User: The target is the bacterial ribosomal silencing factor RsfS.

Target sequence: MDLVSNQAGLDQEAEDALSRLSPEQRSQTILSLILQELDDDKAENVVTIPLAGKSDIADAMVIASGRSQRHVAAMADKVLRRLKDAGFGRARIEGKTACDWVLIDAEDVIVHLFRPEVRDFYNLERVWSEAAHAPAKPDA

Starting nanobody, numbered sequentially along its chain: QVQLQESGGGLVQPGGSLRLSCAASGTISRAFYMGWYRQAPGKERELVASIFFNGITGYAESVEGRFTISRDNVKNTLYLQMNSLKPEDTAMYYCRDGETGSWGQGTQVTVSS

Expert: All structures and binding outcomes here are predicted rather than measured.

User: What happens with lysine in place of the binder's Phe53, which rests against target Ser32, Leu33 and Gln36?

Expert: The predicted effect is negative, and no reliable pose emerges. A charged tip at this CDR2 position probably suits the target's nonpolar Leu33 poorly.

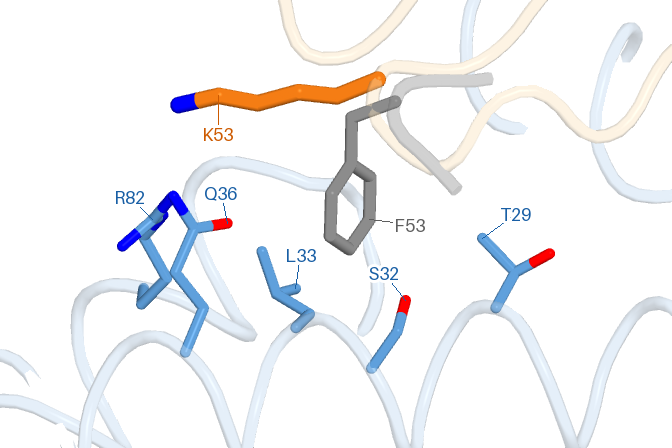
Lysine (orange) in place of Phe53 (gray), with target Thr29, Ser32, Leu33, Gln36 and Arg82 in blue. Throughout, dashed lines are the polar contacts of just the one model drawn; some don't hold up in repeat predictions, and the text doesn't count them.

User: What about valine in place of Phe52 and tryptophan in place of Tyr59? In CDR2, Phe52 covers target Ala17, Leu18, Leu21 and Thr29, while Tyr59 grazes target Arg20.

Expert: The pair has a strongly negative predicted effect, leaving the pose uncertain. Valine may be too small for that largely hydrophobic patch, though either mutation could be responsible.

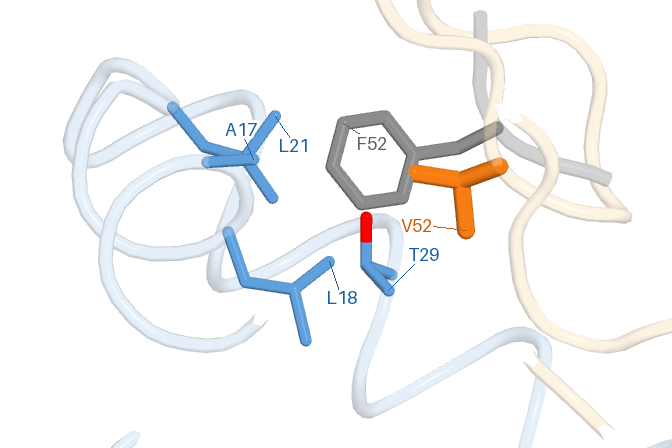
Valine in place of Phe52, with target Ala17, Leu18, Leu21 and Thr29.

User: And tyrosine in place of Ser50, with isoleucine in place of Thr57? These CDR2 residues only brush the target, the first at Ala17, the second at Leu21 and Gln25.

Expert: The predicted effect is strongly negative. Tyrosine might crowd the interface, but there is no dependable pose to confirm that.

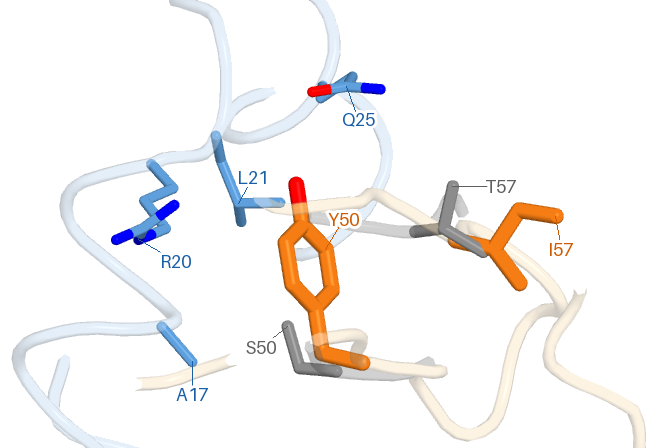
Tyrosine in place of Ser50 and isoleucine in place of Thr57, with target Ala17, Arg20, Leu21 and Gln25.

User: Suppose leucine goes in place of Phe52, on that hydrophobic patch, and arginine in place of Asn54, which hydrogen-bonds to target Thr29 and Ser32?

Expert: This variant's predicted effect is strongly negative, with no convincing placement. Losing the ring, adding a long charged side chain, or both may spoil the fit.

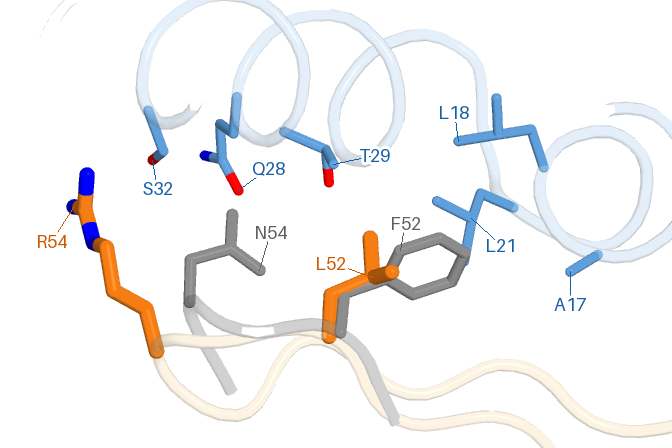
Leucine in place of Phe52 and arginine in place of Asn54, overlaid on the incumbent's pose by target Leu18, Leu21, Thr29 and Ser32.

User: How about asparagine in place of Phe52, plus arginine in place of Phe32, a CDR1 residue touching target Leu18, Thr29, Leu33 and Ala86?

Expert: Together they have a large negative predicted effect, and the pose is unresolved. Polar replacements likely make poor partners for the target's leucines.

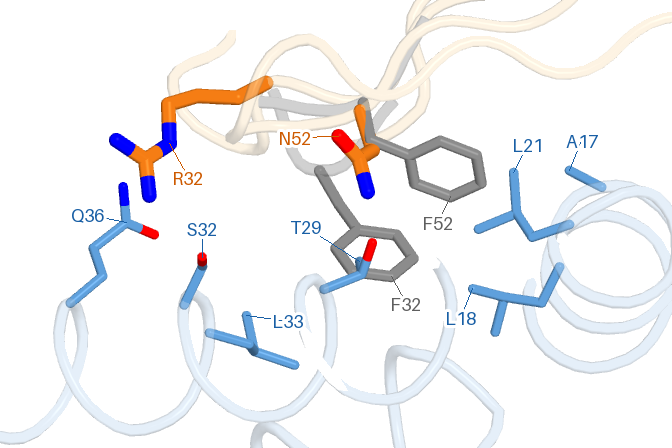
Arginine in place of Phe32 and asparagine in place of Phe52, overlaid on the incumbent's pose by target Leu18, Leu21, Thr29 and Leu33.

User: What does leucine in place of Phe32 do alone, facing that same surface?

Expert: The predicted effect is about neutral, so the starting design remains the incumbent. Leucine keeps only the contact with target Ala86, while binder Arg96 gains a salt bridge to target Asp11. A smaller hydrophobic residue seems tolerable here.

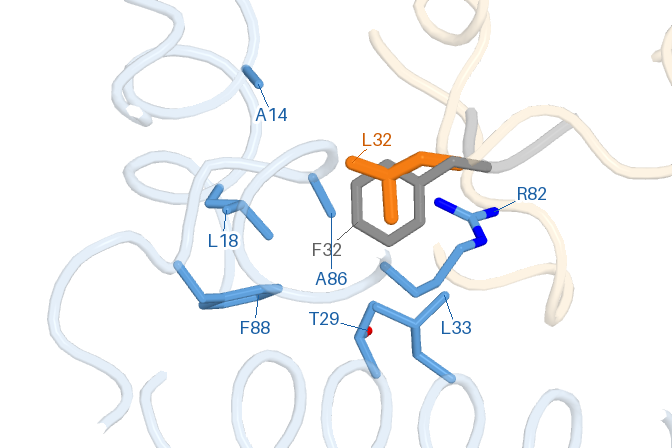
Leucine in place of Phe32, with target Leu18, Thr29, Leu33 and Ala86.

User: And threonine in place of Ile56, which lies against target Leu21 and Gln25?

Expert: That mutation's predicted effect is negative, without a trustworthy pose. Smaller and more polar, threonine probably covers the target's Leu21 less well.

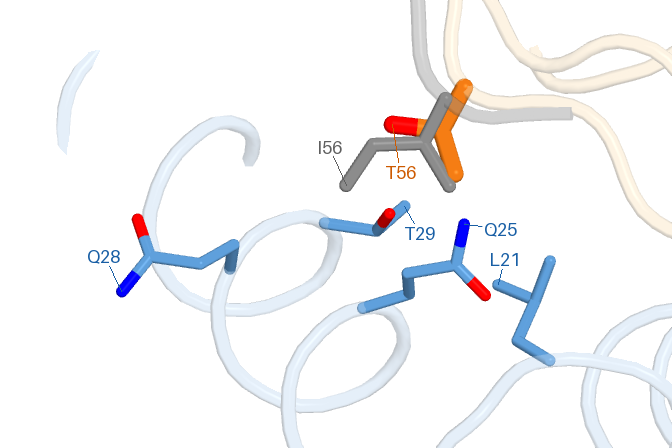
Threonine in place of Ile56, with target Leu21, Gln25, Gln28 and Thr29.

User: Binder Phe52 and Ile56 both touch target Leu21. What follows from tyrosine in place of Phe52 and serine in place of Ile56?

Expert: A strongly negative predicted effect follows, and the binder finds no settled position. Both mutations bring hydroxyls to a greasy surface, where burying them may be costly.

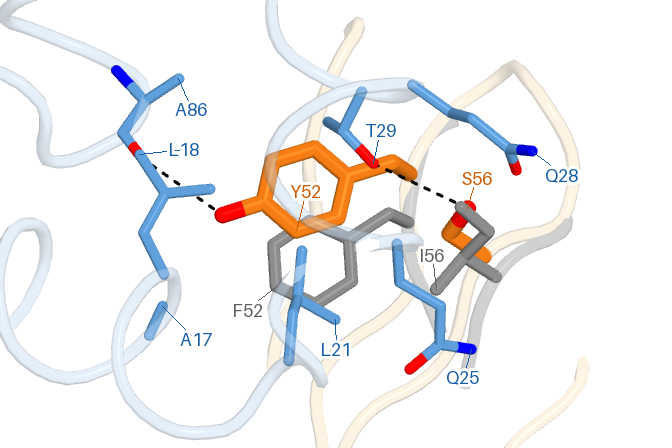
Tyrosine in place of Phe52 and serine in place of Ile56, with target Ala17, Leu18, Leu21, Gln25 and Thr29.

User: What about tryptophan in place of Tyr33, in CDR1, which sits on target Ala14 and Ala17?

Expert: The predicted effect is positive, and this variant becomes the incumbent. Tryptophan keeps both alanines and reaches target Glu13, so its broader ring likely covers more of the helix. Binder Phe32 also gains target Phe88, while binder Asn54 loses its hydrogen bond to target Ser32.

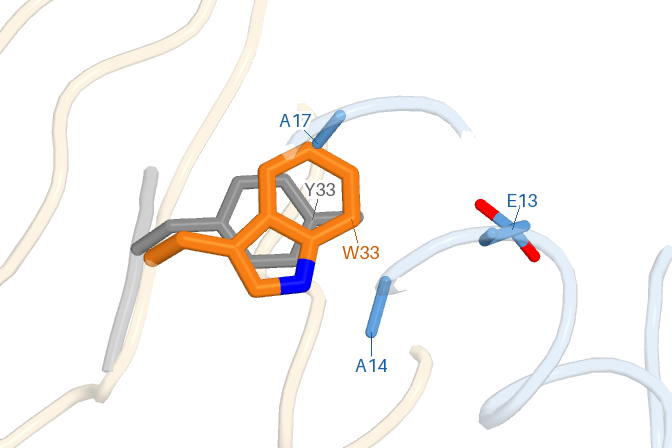
Tryptophan in place of Tyr33, with target Glu13, Ala14 and Ala17.

User: And tryptophan in place of Glu99, the CDR3 residue forming a salt bridge with target Arg82?

Expert: Against the incumbent, the predicted effect is negative. Tryptophan only skims that arginine, and binder Arg30 now brings a like charge near it. The lost salt bridge may matter when nothing compensates.

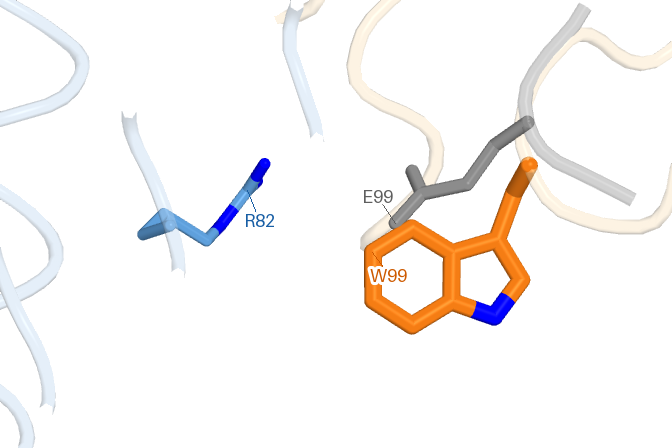
Tryptophan in place of Glu99, with target Arg82.

User: What if serine goes in place of that salt-bridging Glu99, and leucine in place of Phe53, which touches target Ser32, Leu33 and Gln36?

Expert: The predicted effect is positive, and both mutations join the incumbent. Leucine preserves those contacts, while serine gives up the bridge and grazes target Asp85. Binder Arg30 gains a salt bridge to target Glu37, despite nearing target Arg82, and framework Leu47 meets target Arg20. These gains may outweigh the loss, but neither mutation can be credited alone.

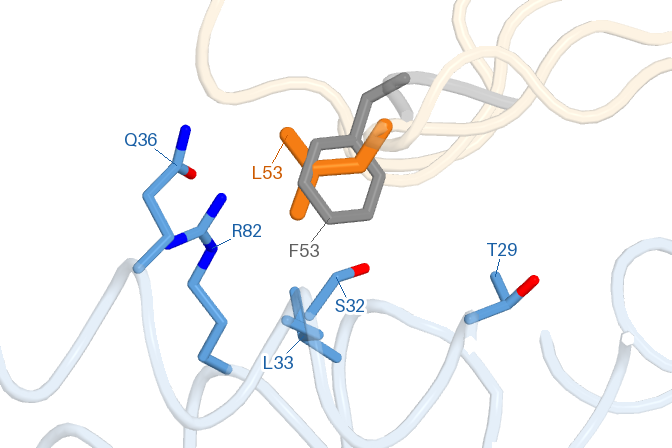
Leucine in place of Phe53, with target Ser32, Leu33 and Gln36.

User: How does tyrosine fare in place of Phe32, now touching target Leu18, Thr29, Leu33, Ala86 and Phe88?

Expert: Its predicted effect is strongly negative. Of those partners, only Leu33 and Ala86 remain, and binder Arg30 loses its bridge to target Glu37 and its backbone hydrogen bond to target Arg82. This hydrophobic pocket apparently accommodates a hydroxyl badly.

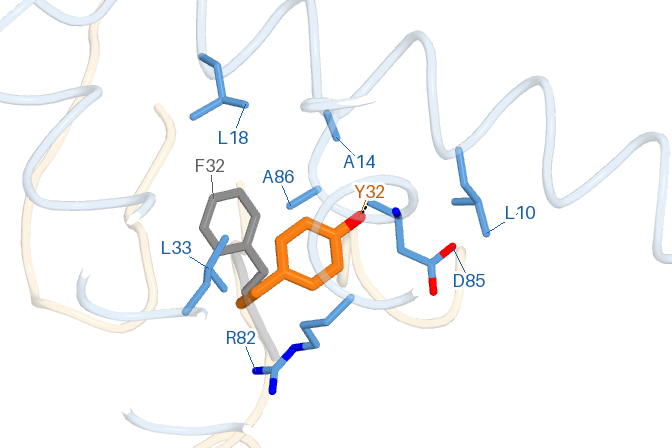
Tyrosine in place of Phe32, with target Leu18, Leu33, Arg82 and Ala86.

User: What about serine in place of Ala31 and glycine in place of Asn54? Ala31 has no steady contact; Asn54 hydrogen-bonds to target Thr29 and touches target Ser32.

Expert: The pair has a positive predicted effect and is carried forward. Serine finds no steady partner either, and glycine hardly reaches the target's Ser32, but binder Ile56 gains target Gln28 and Thr29. Glycine may let CDR2 settle closer, although serine's share cannot be separated.

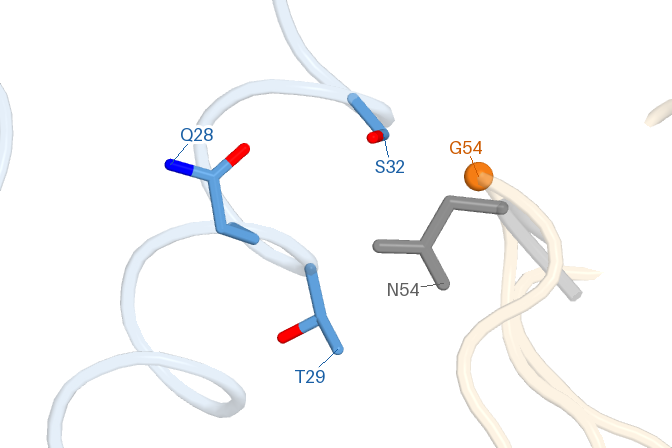
Glycine in place of Asn54, with target Gln28, Thr29 and Ser32.

User: And tyrosine in place of Trp33, which covers target Glu13, Ala14 and Ala17, with asparagine in place of Gly54, which brushes target Ser32?

Expert: This double reversion has a large negative predicted effect. Tyrosine touches the same residues and asparagine regains its hydrogen bond to target Thr29, so local contacts do not explain it. Elsewhere, binder Ser29 and Leu47 lose backbone hydrogen bonds to target Gln36 and Arg20 respectively, suggesting a shifted fit.

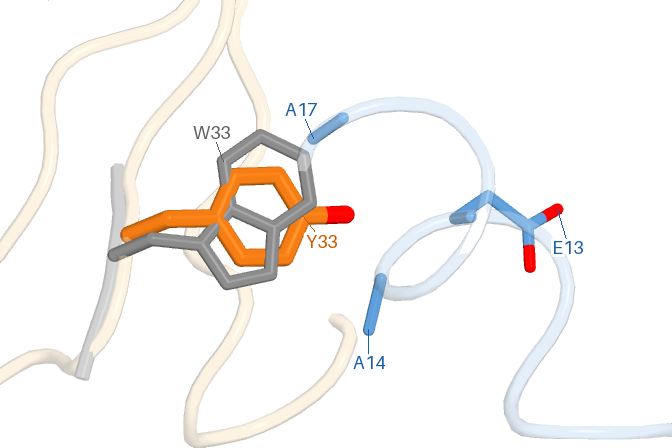
Tyrosine in place of Trp33, with target Glu13, Ala14 and Ala17.

User: What happens with threonine in place of Gly98, in CDR3, which lightly touches target Leu10?

Expert: The predicted effect is strongly negative. Threonine makes no lasting target contact, and framework Tyr37 loses its hydrogen bond to target Glu13. The loop may need glycine's flexibility or small size.

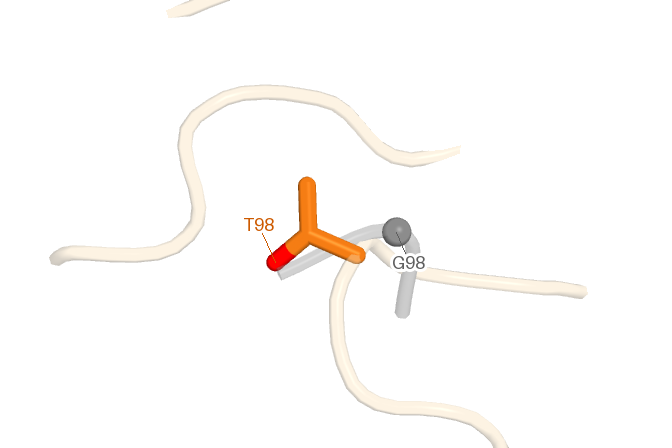
Threonine in place of Gly98, with no target residue near enough to draw.

User: And serine in place of Leu53, which contacts target Leu33 and Gln36, with leucine in place of Arg96, the CDR3 salt-bridge partner of target Glu13?

Expert: Here the predicted effect is strongly negative, with no reliable pose. Removing hydrophobic contact, a charge pair, or both is the likely cause.

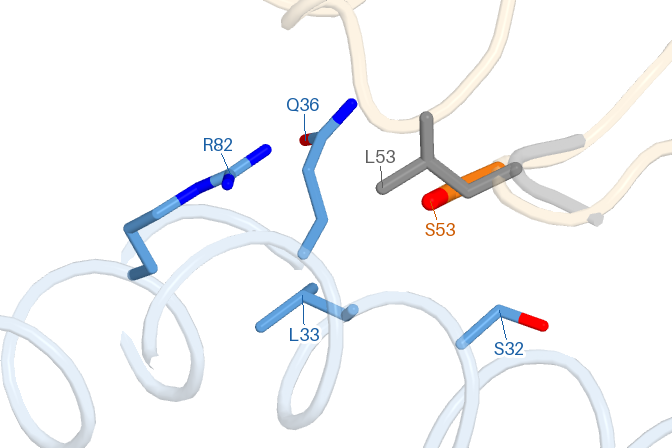
Serine in place of Leu53, overlaid on the incumbent's pose by target Ser32, Leu33, Gln36 and Arg82.

User: Which design is best overall?

Expert: The incumbent carrying Ser31, Trp33, Leu53, Gly54 and Ser99 is predicted to be far better than the start.

Its sequence: QVQLQESGGGLVQPGGSLRLSCAASGTISRSFWMGWYRQAPGKERELVASIFLGGITGYAESVEGRFTISRDNVKNTLYLQMNSLKPEDTAMYYCRDGSTGSWGQGTQVTVSS

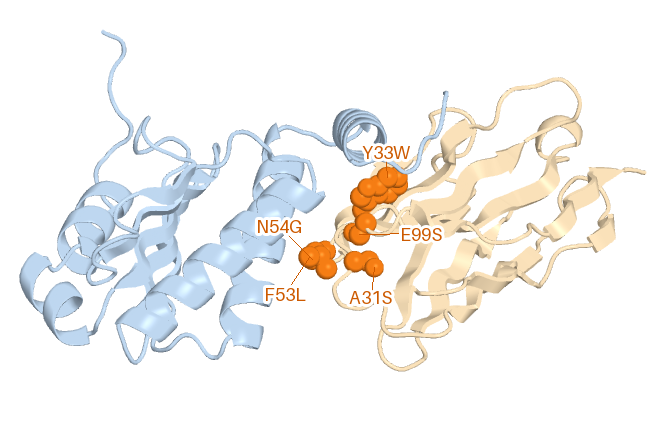
The whole final complex, with the target pale blue, the binder pale orange and side chains that differ from the start as orange spheres.

User: What does this target want from a binder?

Expert: The predictions favor hydrophobic cover for its helices. On the binder, that means Phe52 and Ile56 around target Leu21, Trp33 over target Ala14 and Ala17, and Phe32 and Leu53 against target Leu33. Leucine appears tolerable at binder position 32, whereas every variant replacing Phe52 fares far worse, though each carries another mutation too.

Around that core, the modelled interface pairs binder Arg30 with target Glu37 and Asp40, and binder Arg96 and Tyr37 with target Glu13. Glycine is favored at binder position 98 and, alongside Ser31, at 54.

The predictions argue against polar or charged side chains at binder positions 32, 53 and 56, and probably 52, and against added bulk at 98 and 99.